# Interface edits to a nanobody designed against an Actinomycetes nitroreductase

Target nitroreductase: MTSIGARALRTRWFVRSPIPLFRAGLGFLFGGRLLLLQHTGRKSGEPRYVALETVERPDLNRVIIASGFGRSSQWFRNLQADPRCRVWIGFDRDRPATARVLTPQESVAVLDRYRREHPKAYAELAGVIEESTGLPIDQIPYLELTLDR

Starting nanobody (VHH): QVQLQESGGGLVQAGDSLRLSCAASGRTSRTYGMGWFRQAPGKEREFVAGILLSVGLTHYADFVKGRFTISRDNVKNTVYLQMNSLKPEDTAVYYCAAIILPGDADGDNYLAYWGQGTQVTVSS

In silico complex, binder last:
């Protein structure tokens, strides 16, 4: 039995447990494959946190992420309303950043590099995205987080 | 897809121990965590124990406190559940789950792949 959207399971520990580790400065344990994003709730104005996988890290101050559940995800909608955010990745802690939605051409370039460099991981990501959204991997939003300072 | 194979179940007496194994194969590169869940007849599937594969952080349901230990072998892509001091109320089908970290809204959604389960029966 394979399932998607396991909200019916009574444990949120798997989703939420990385947050306190990142906030305590232990994010380096995830080796840059996982980052913590602080974004602003568009209705509440309150800080909200989500742990996300890194698609690509072009350099020390830029990180590419994807909205794996599509345009309906709350963190994506919050970044559209206010692109200012904060990032924990590797040894970087609480870095201010700005989000930008990639153009279709930029997204294709990222995906072409990802496919060439990590063909197995690409196939797995495409499968996860299709299961979660019903969309091809190139039809979900990709964002660049530019870290300040 | 991730394929999961549980093993180690069986019939034992109250107070005995069992060790369950769950081997993961296939597309394992995105597996963020693994866990054990159980389902007794007529009841909903419930969480037993979980582990984050990269850091080894563990968590247990309140009812198994002190009796069960989850562990991992990342080289073999296998997790184990050591079950000590078994009680008849531990009787259930035990399912392994592989957790893919979703980059989803509100941070509470995740995708899981499930094994077919292994029966544990504890007689008094």

Numbering is sequential along each chain. The structures and effects described here are unverified predictions from a structural model.

The site combined a hydrophobic stretch around target Trp13 and Phe14 with a helix bearing Glu124, Val128 and Glu131. The binder's CDR1 reached Glu124 and Phe14, CDR2 lay against Trp13, and CDR3 touched both regions and target Phe69. Each design was compared with the baseline, the best sequence up to that point.

## 1. Arg30→Lys

The Arg30→Lys variant was predicted to bind far worse and was dropped. In CDR1, arginine had formed a salt bridge with target Glu53, hydrogen-bonded to Tyr114 and packed against Glu124 and Leu125. Lysine gave no reliable pose, suggesting that charge alone could not replace the longer reach and multiple donors of arginine.

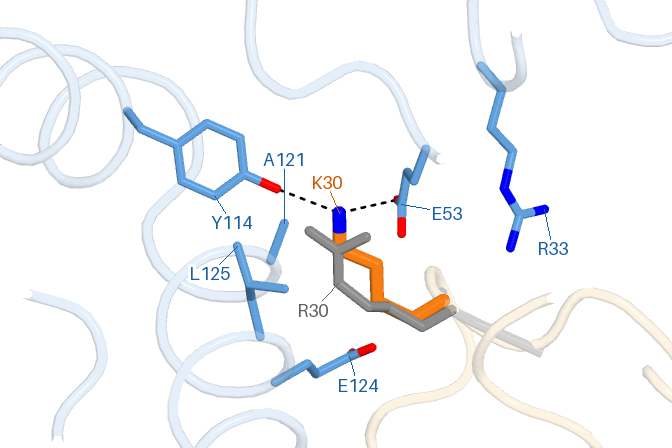
Arg30→Lys near target Glu53, Tyr114 and Glu124, with the old side chain gray, the new one orange and target residues blue. Dashes in these pictures mark polar contacts in a single prediction; the text counts only contacts that most of the models share.

## 2. Asp106→Ser

With Asp106→Ser, the modelled binder held the target about as tightly. This CDR3 aspartate had only grazed target Arg16, Arg48 and Gln74, and serine was similarly peripheral beside Ser73 and Trp75. The baseline stood.

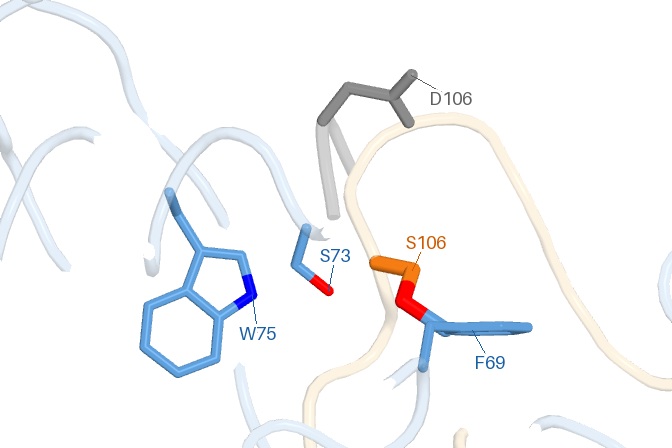
Asp106→Ser near target Phe69, Ser73 and Trp75, with the old binder superimposed on the new pose.

## 3. Ala105→Leu

Ala105→Leu improved predicted binding and entered the baseline. Alanine had made no lasting contact, whereas leucine packed against target Ala51 and formed a backbone hydrogen bond with it. The pose shifted, pairing the backbones of binder Gly103 and target Glu53 while breaking two CDR1 backbone bonds to target Glu124. The larger side chain may have anchored CDR3 along this strand.

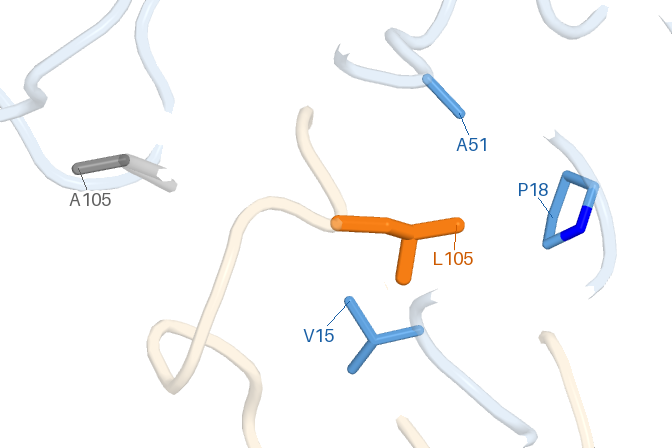
Ala105→Leu near target Val15, Pro18 and Ala51, with the old binder superimposed on the new pose.

## 4. Ser54→Asn + Thr58→Ile

The computed affinity of the Ser54→Asn + Thr58→Ile variant sank far below the baseline, and no dependable pose emerged. The original CDR2 residues had merely brushed target Phe30 and Trp13, respectively, so their contacts did not explain the loss.

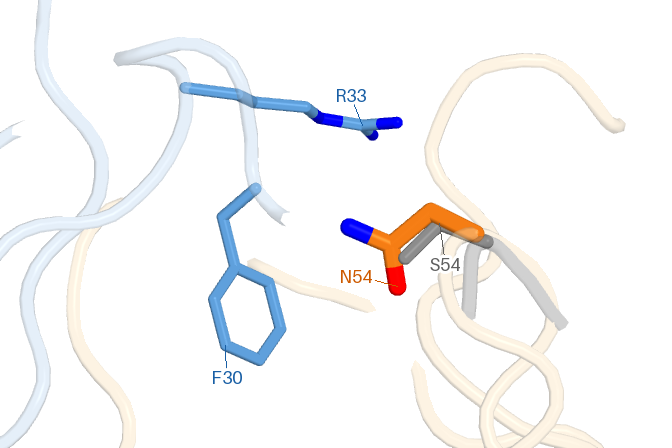
Ser54→Asn near target Phe30 and Arg33.

## 5. Asp104→Ala

Introduced into CDR3, Asp104→Ala was neutral for predicted binding and was not retained. Aspartate had packed against target Leu52 and Phe69 and hydrogen-bonded to Trp75, all of which alanine scarcely reached. New contacts, including a hydrogen bond from binder Asp106 to target Ser73, may have compensated.

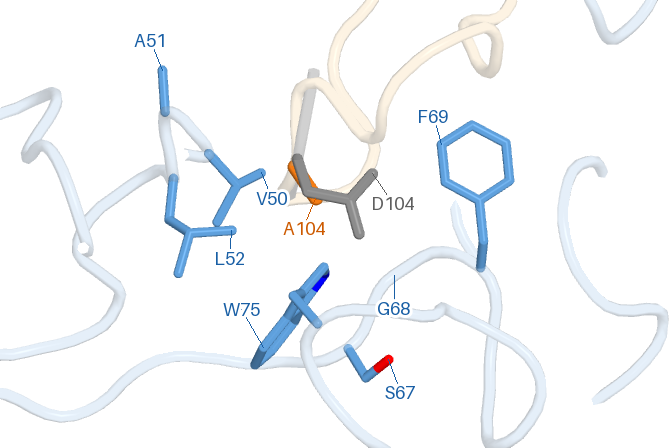
Asp104→Ala near target Leu52, Phe69 and Trp75.

## 6. Ile99→Met

Following Ile99→Met, predicted binding was reduced. Both CDR3 side chains packed against target Leu9 and Phe14, although binder Leu57 lost touch with target Leu21. Rigid, β-branched isoleucine may have fitted this patch better than flexible methionine.

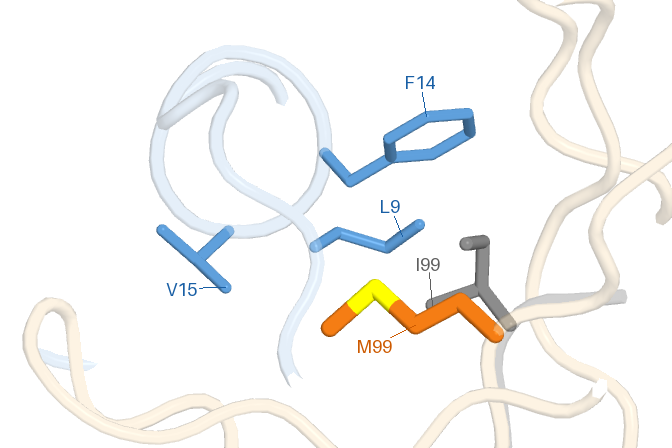
Ile99→Met near target Leu9, Phe14 and Val15.

## 7. Tyr110→Gln

The Tyr110→Gln variant was predicted to bind better and became the baseline. Like tyrosine, glutamine in this CDR3 position packed against target Leu9 and Val15 and hydrogen-bonded to the Thr11 backbone. Binder Leu105 gained target Leu34, while binder Leu57 lost target Leu21. The slimmer side chain perhaps let the loop settle more closely.

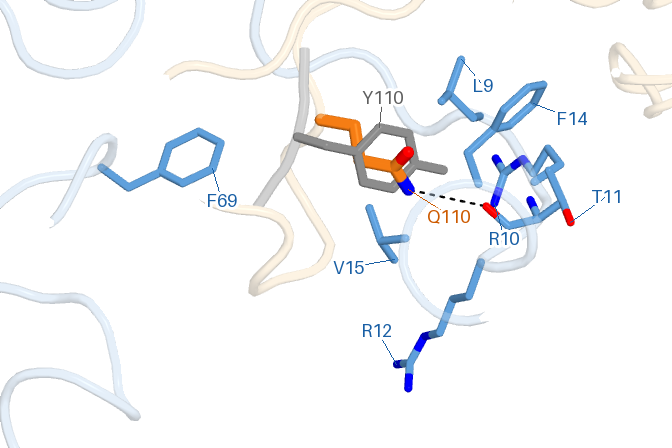
Tyr110→Gln near target Leu9, Thr11 and Val15.

## 8. Ala112→Asp

With Ala112→Asp, the modelled binder held the target much less tightly. The CDR3 alanine had rested on target Leu9, but aspartate found no stable partner, probably because a carboxylate is costly to bury against leucine. The pose moved, separating binder Tyr32 from target Phe14 and binder Leu52 from target Trp13.

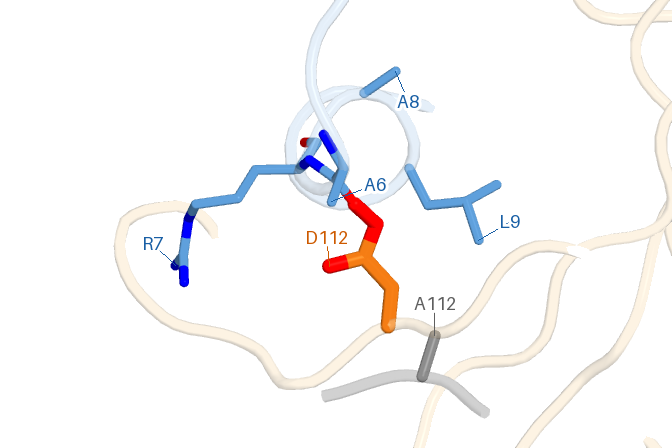
Ala112→Asp near target Ala6, Arg7, Ala8 and Leu9.

## 9. Ser29→Arg

Ser29→Arg greatly weakened predicted binding. The CDR1 serine had hydrogen-bonded to target Glu124; arginine only packed against it and made a backbone hydrogen bond to target Arg33. Binder Arg30 also came close to Arg33, so repulsion may have compounded the lost bond.

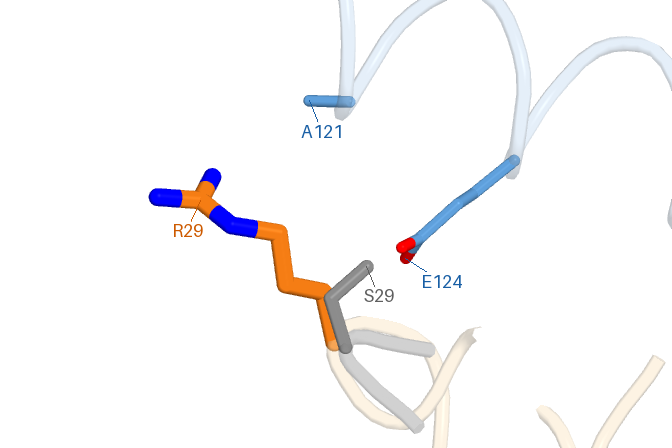
Ser29→Arg near target Ala121 and Glu124.

## 10. Arg30→Ser + Tyr32→Asn

The computed affinity of the Arg30→Ser + Tyr32→Asn variant fell far below the baseline, and its placement was uncertain. Arginine had bridged to target Glu53 and lain against Glu124, Leu125 and Val128, while tyrosine had packed on Phe14 and bonded to its backbone. Short polar replacements presumably could not supply these contacts, though their separate effects were unresolved.

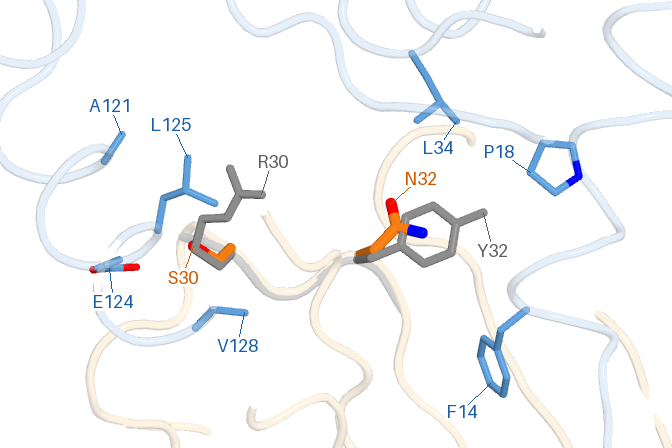
Arg30→Ser + Tyr32→Asn, superimposed on the earlier pose, near target Phe14, Glu124, Leu125 and Val128.

## 11. Leu52→Ala + Leu57→Asp

Introduced together, Leu52→Ala + Leu57→Asp were a large setback for predicted binding and left no credible pose. Both CDR2 leucines had covered target Trp13, and binder Leu52 had also met target Phe14. Shrinking one and charging the other probably stripped the nonpolar cover from these rings.

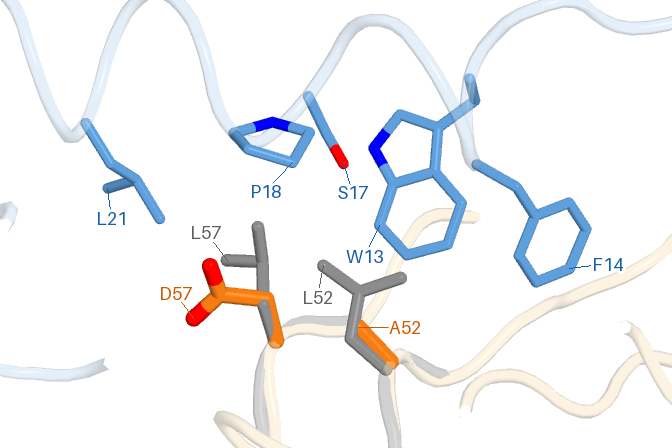
Leu52→Ala + Leu57→Asp, superimposed on the earlier pose, near target Trp13, Phe14 and Leu21.

## 12. Leu57→Ile + Leu111→Ile

Following Leu57→Ile + Leu111→Ile, predicted binding was essentially unaltered, and the baseline stood. Binder position 57 traded target Trp13 for Leu21, while position 111 kept target Ser132 and added Phe69. These isomeric swaps seemed to redistribute packing without net benefit.

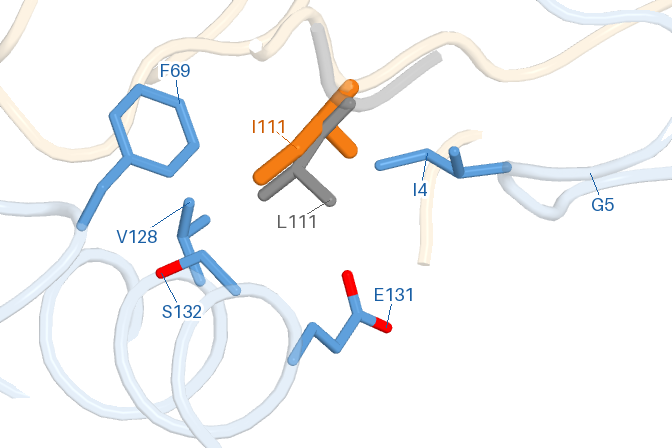
Leu111→Ile near target Phe69, Val128 and Ser132.

## 13. Ser54→Asp

The Ser54→Asp variant brought no predicted gain or loss and was set aside. Serine had just grazed target Phe30, whereas aspartate formed a salt bridge with target Arg33. Desolvation may have offset this ion pair, and binder Leu111 also lost target Ser132.

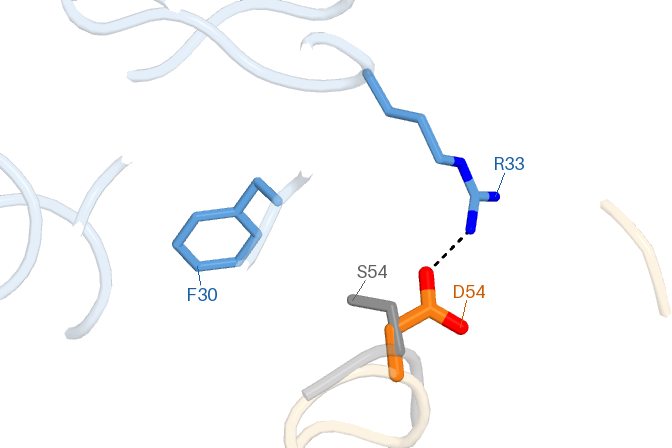
Ser54→Asp near target Phe30 and Arg33.

## 14. Ile51→Gln

With Ile51→Gln, the binder was expected to bind far less tightly, and no convincing pose was found. Isoleucine had hardly contacted target Trp13 and Phe14. This position usually faces the nanobody core, so a polar replacement may have unsettled CDR2 from within.

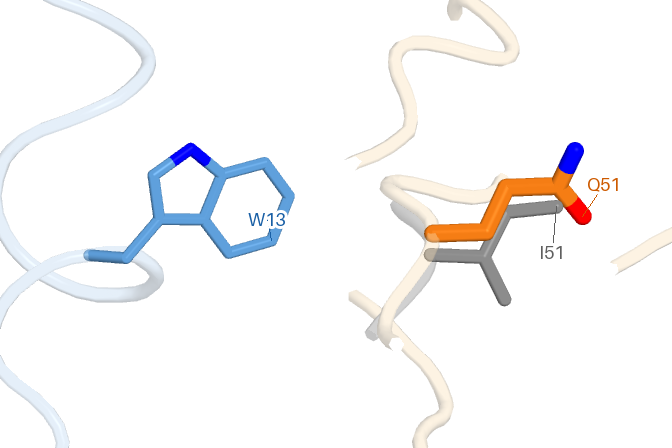
Ile51→Gln near target Trp13.

## 15. Leu52→Ile + Asn109→Lys

Leu52→Ile + Asn109→Lys strengthened predicted binding, and both were carried forward. Isoleucine preserved the packing on target Trp13 and Phe14. In CDR3, asparagine had only skimmed target Phe69, whereas lysine lay against the ring and hydrogen-bonded to Ser72. Its long chain and terminal amine plausibly suited that surface, but neither edit was tested alone.

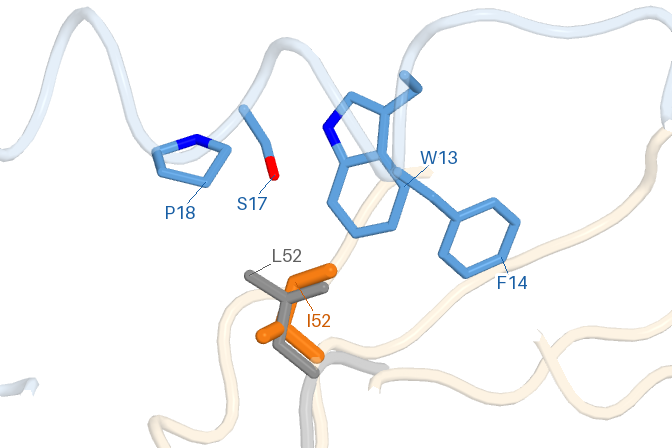
Leu52→Ile near target Trp13, Phe14, Ser17 and Pro18.

## 16. Ile99→Leu + Gln110→Val

The computed affinity of the Ile99→Leu + Gln110→Val variant dropped far below the baseline. Leucine kept target Phe14 but lost Leu9. Valine, short and nonpolar, gave up glutamine's bond to the target Thr11 backbone and its packing on Leu9, and scarcely reached Val15. Binder Ala112 also left target Leu9, suggesting that the pair loosened this whole patch.

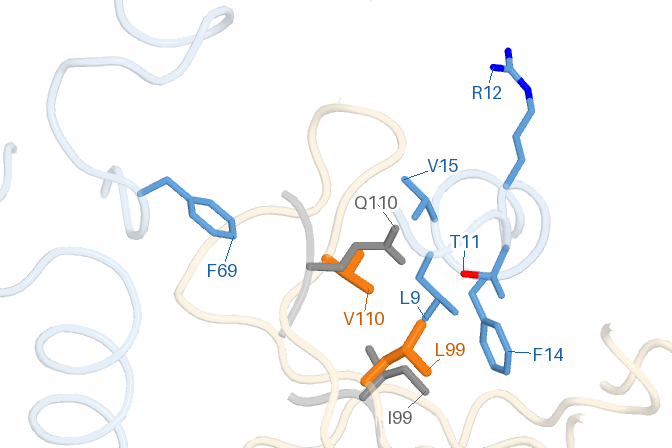
Ile99→Leu + Gln110→Val near target Leu9, Thr11, Phe14 and Val15.

## 17. Pro102→Tyr

Introduced into CDR3, Pro102→Tyr was a major setback for predicted binding. Proline had nestled among target Gly68, Phe69, Val128, Ile129 and Ser132; tyrosine kept only Phe69 and Val128 and added Leu125. Binder Tyr113 lost its hydrogen bond to target Glu131. The recess probably suited a compact, rigid residue better.

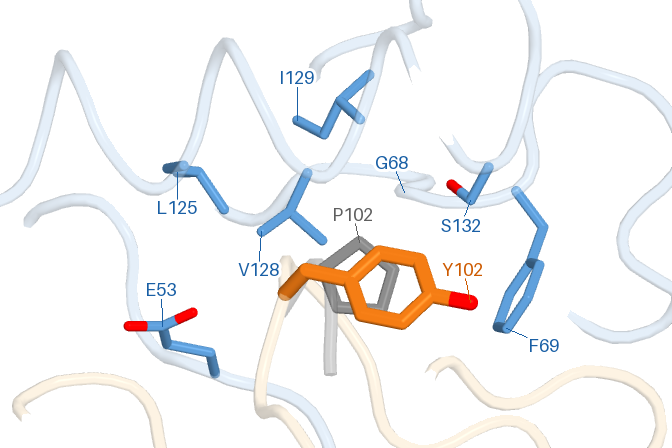
Pro102→Tyr near target Gly68, Phe69, Val128, Ile129 and Ser132.

## 18. Leu57→Phe + Gly103→Thr

Following Leu57→Phe + Gly103→Thr, predicted binding was reduced. Phenylalanine kept target Trp13 and Leu21 and added Ser17. Threonine retained the backbone pairing with target Glu53 and bonded to the Ala66 and Gly68 backbones. However, binder Gln110 lost target Leu9 and Thr11, and binder Ala112 lost Leu9, so the added bulk may have cost more than it gained.

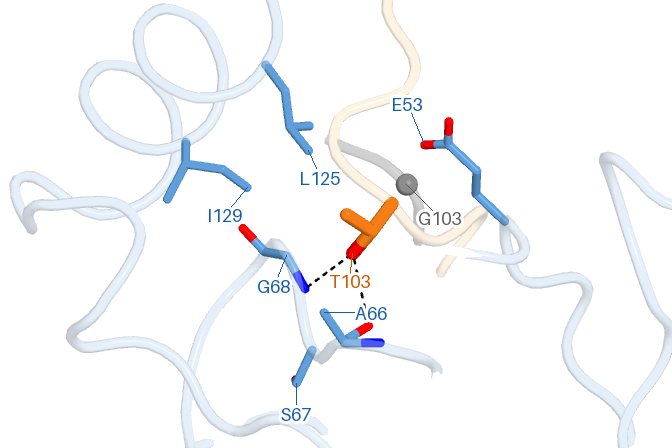
Gly103→Thr near target Glu53, Ala66, Gly68 and Leu125.

## Final design and preferences of the site

Design 15 was the best overall, carrying Leu52→Ile + Ala105→Leu + Asn109→Lys + Tyr110→Gln. It had a confidently modelled interface and was predicted to bind far better than the start.

Final nanobody: QVQLQESGGGLVQAGDSLRLSCAASGRTSRTYGMGWFRQAPGKEREFVAGIILSVGLTHYADFVKGRFTISRDNVKNTVYLQMNSLKPEDTAVYYCAAIILPGDLDGDKQLAYWGQGTQVTVSS

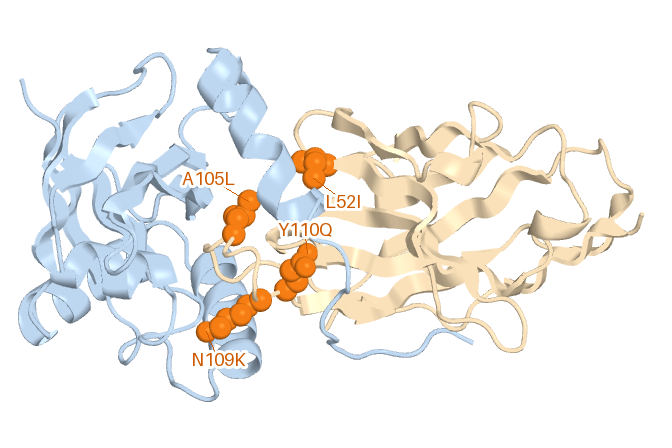
The final complex, with the target pale blue, the binder pale orange and side chains that differ from the start as orange spheres.

The predictions favored nonpolar cover for target Leu9, Trp13 and Phe14, supplied by binder Tyr32, Ile99, Ala112 and aliphatic residues at 52 and 57. The acidic side of the site called for arginine at binder position 30, facing target Glu53, and a small hydrogen-bonding residue at 29, facing Glu124.

In CDR3, the models favored compact Pro102, backbone pairing with the target strand at 103 and 105, and leucine at 105. Glutamine at 110 reached the target Thr11 backbone, and lysine at 109, alongside Ile52, spanned target Phe69 and Ser72. Binder positions 54, 104 and 106 each tolerated a single substitution without gain.

The predictions disfavored charge against the hydrophobic patch, a polar residue at binder position 51, arginine at 29 and bulk at 102. Extra local contacts did not help when the hold on target Leu9 and Thr11 was lost.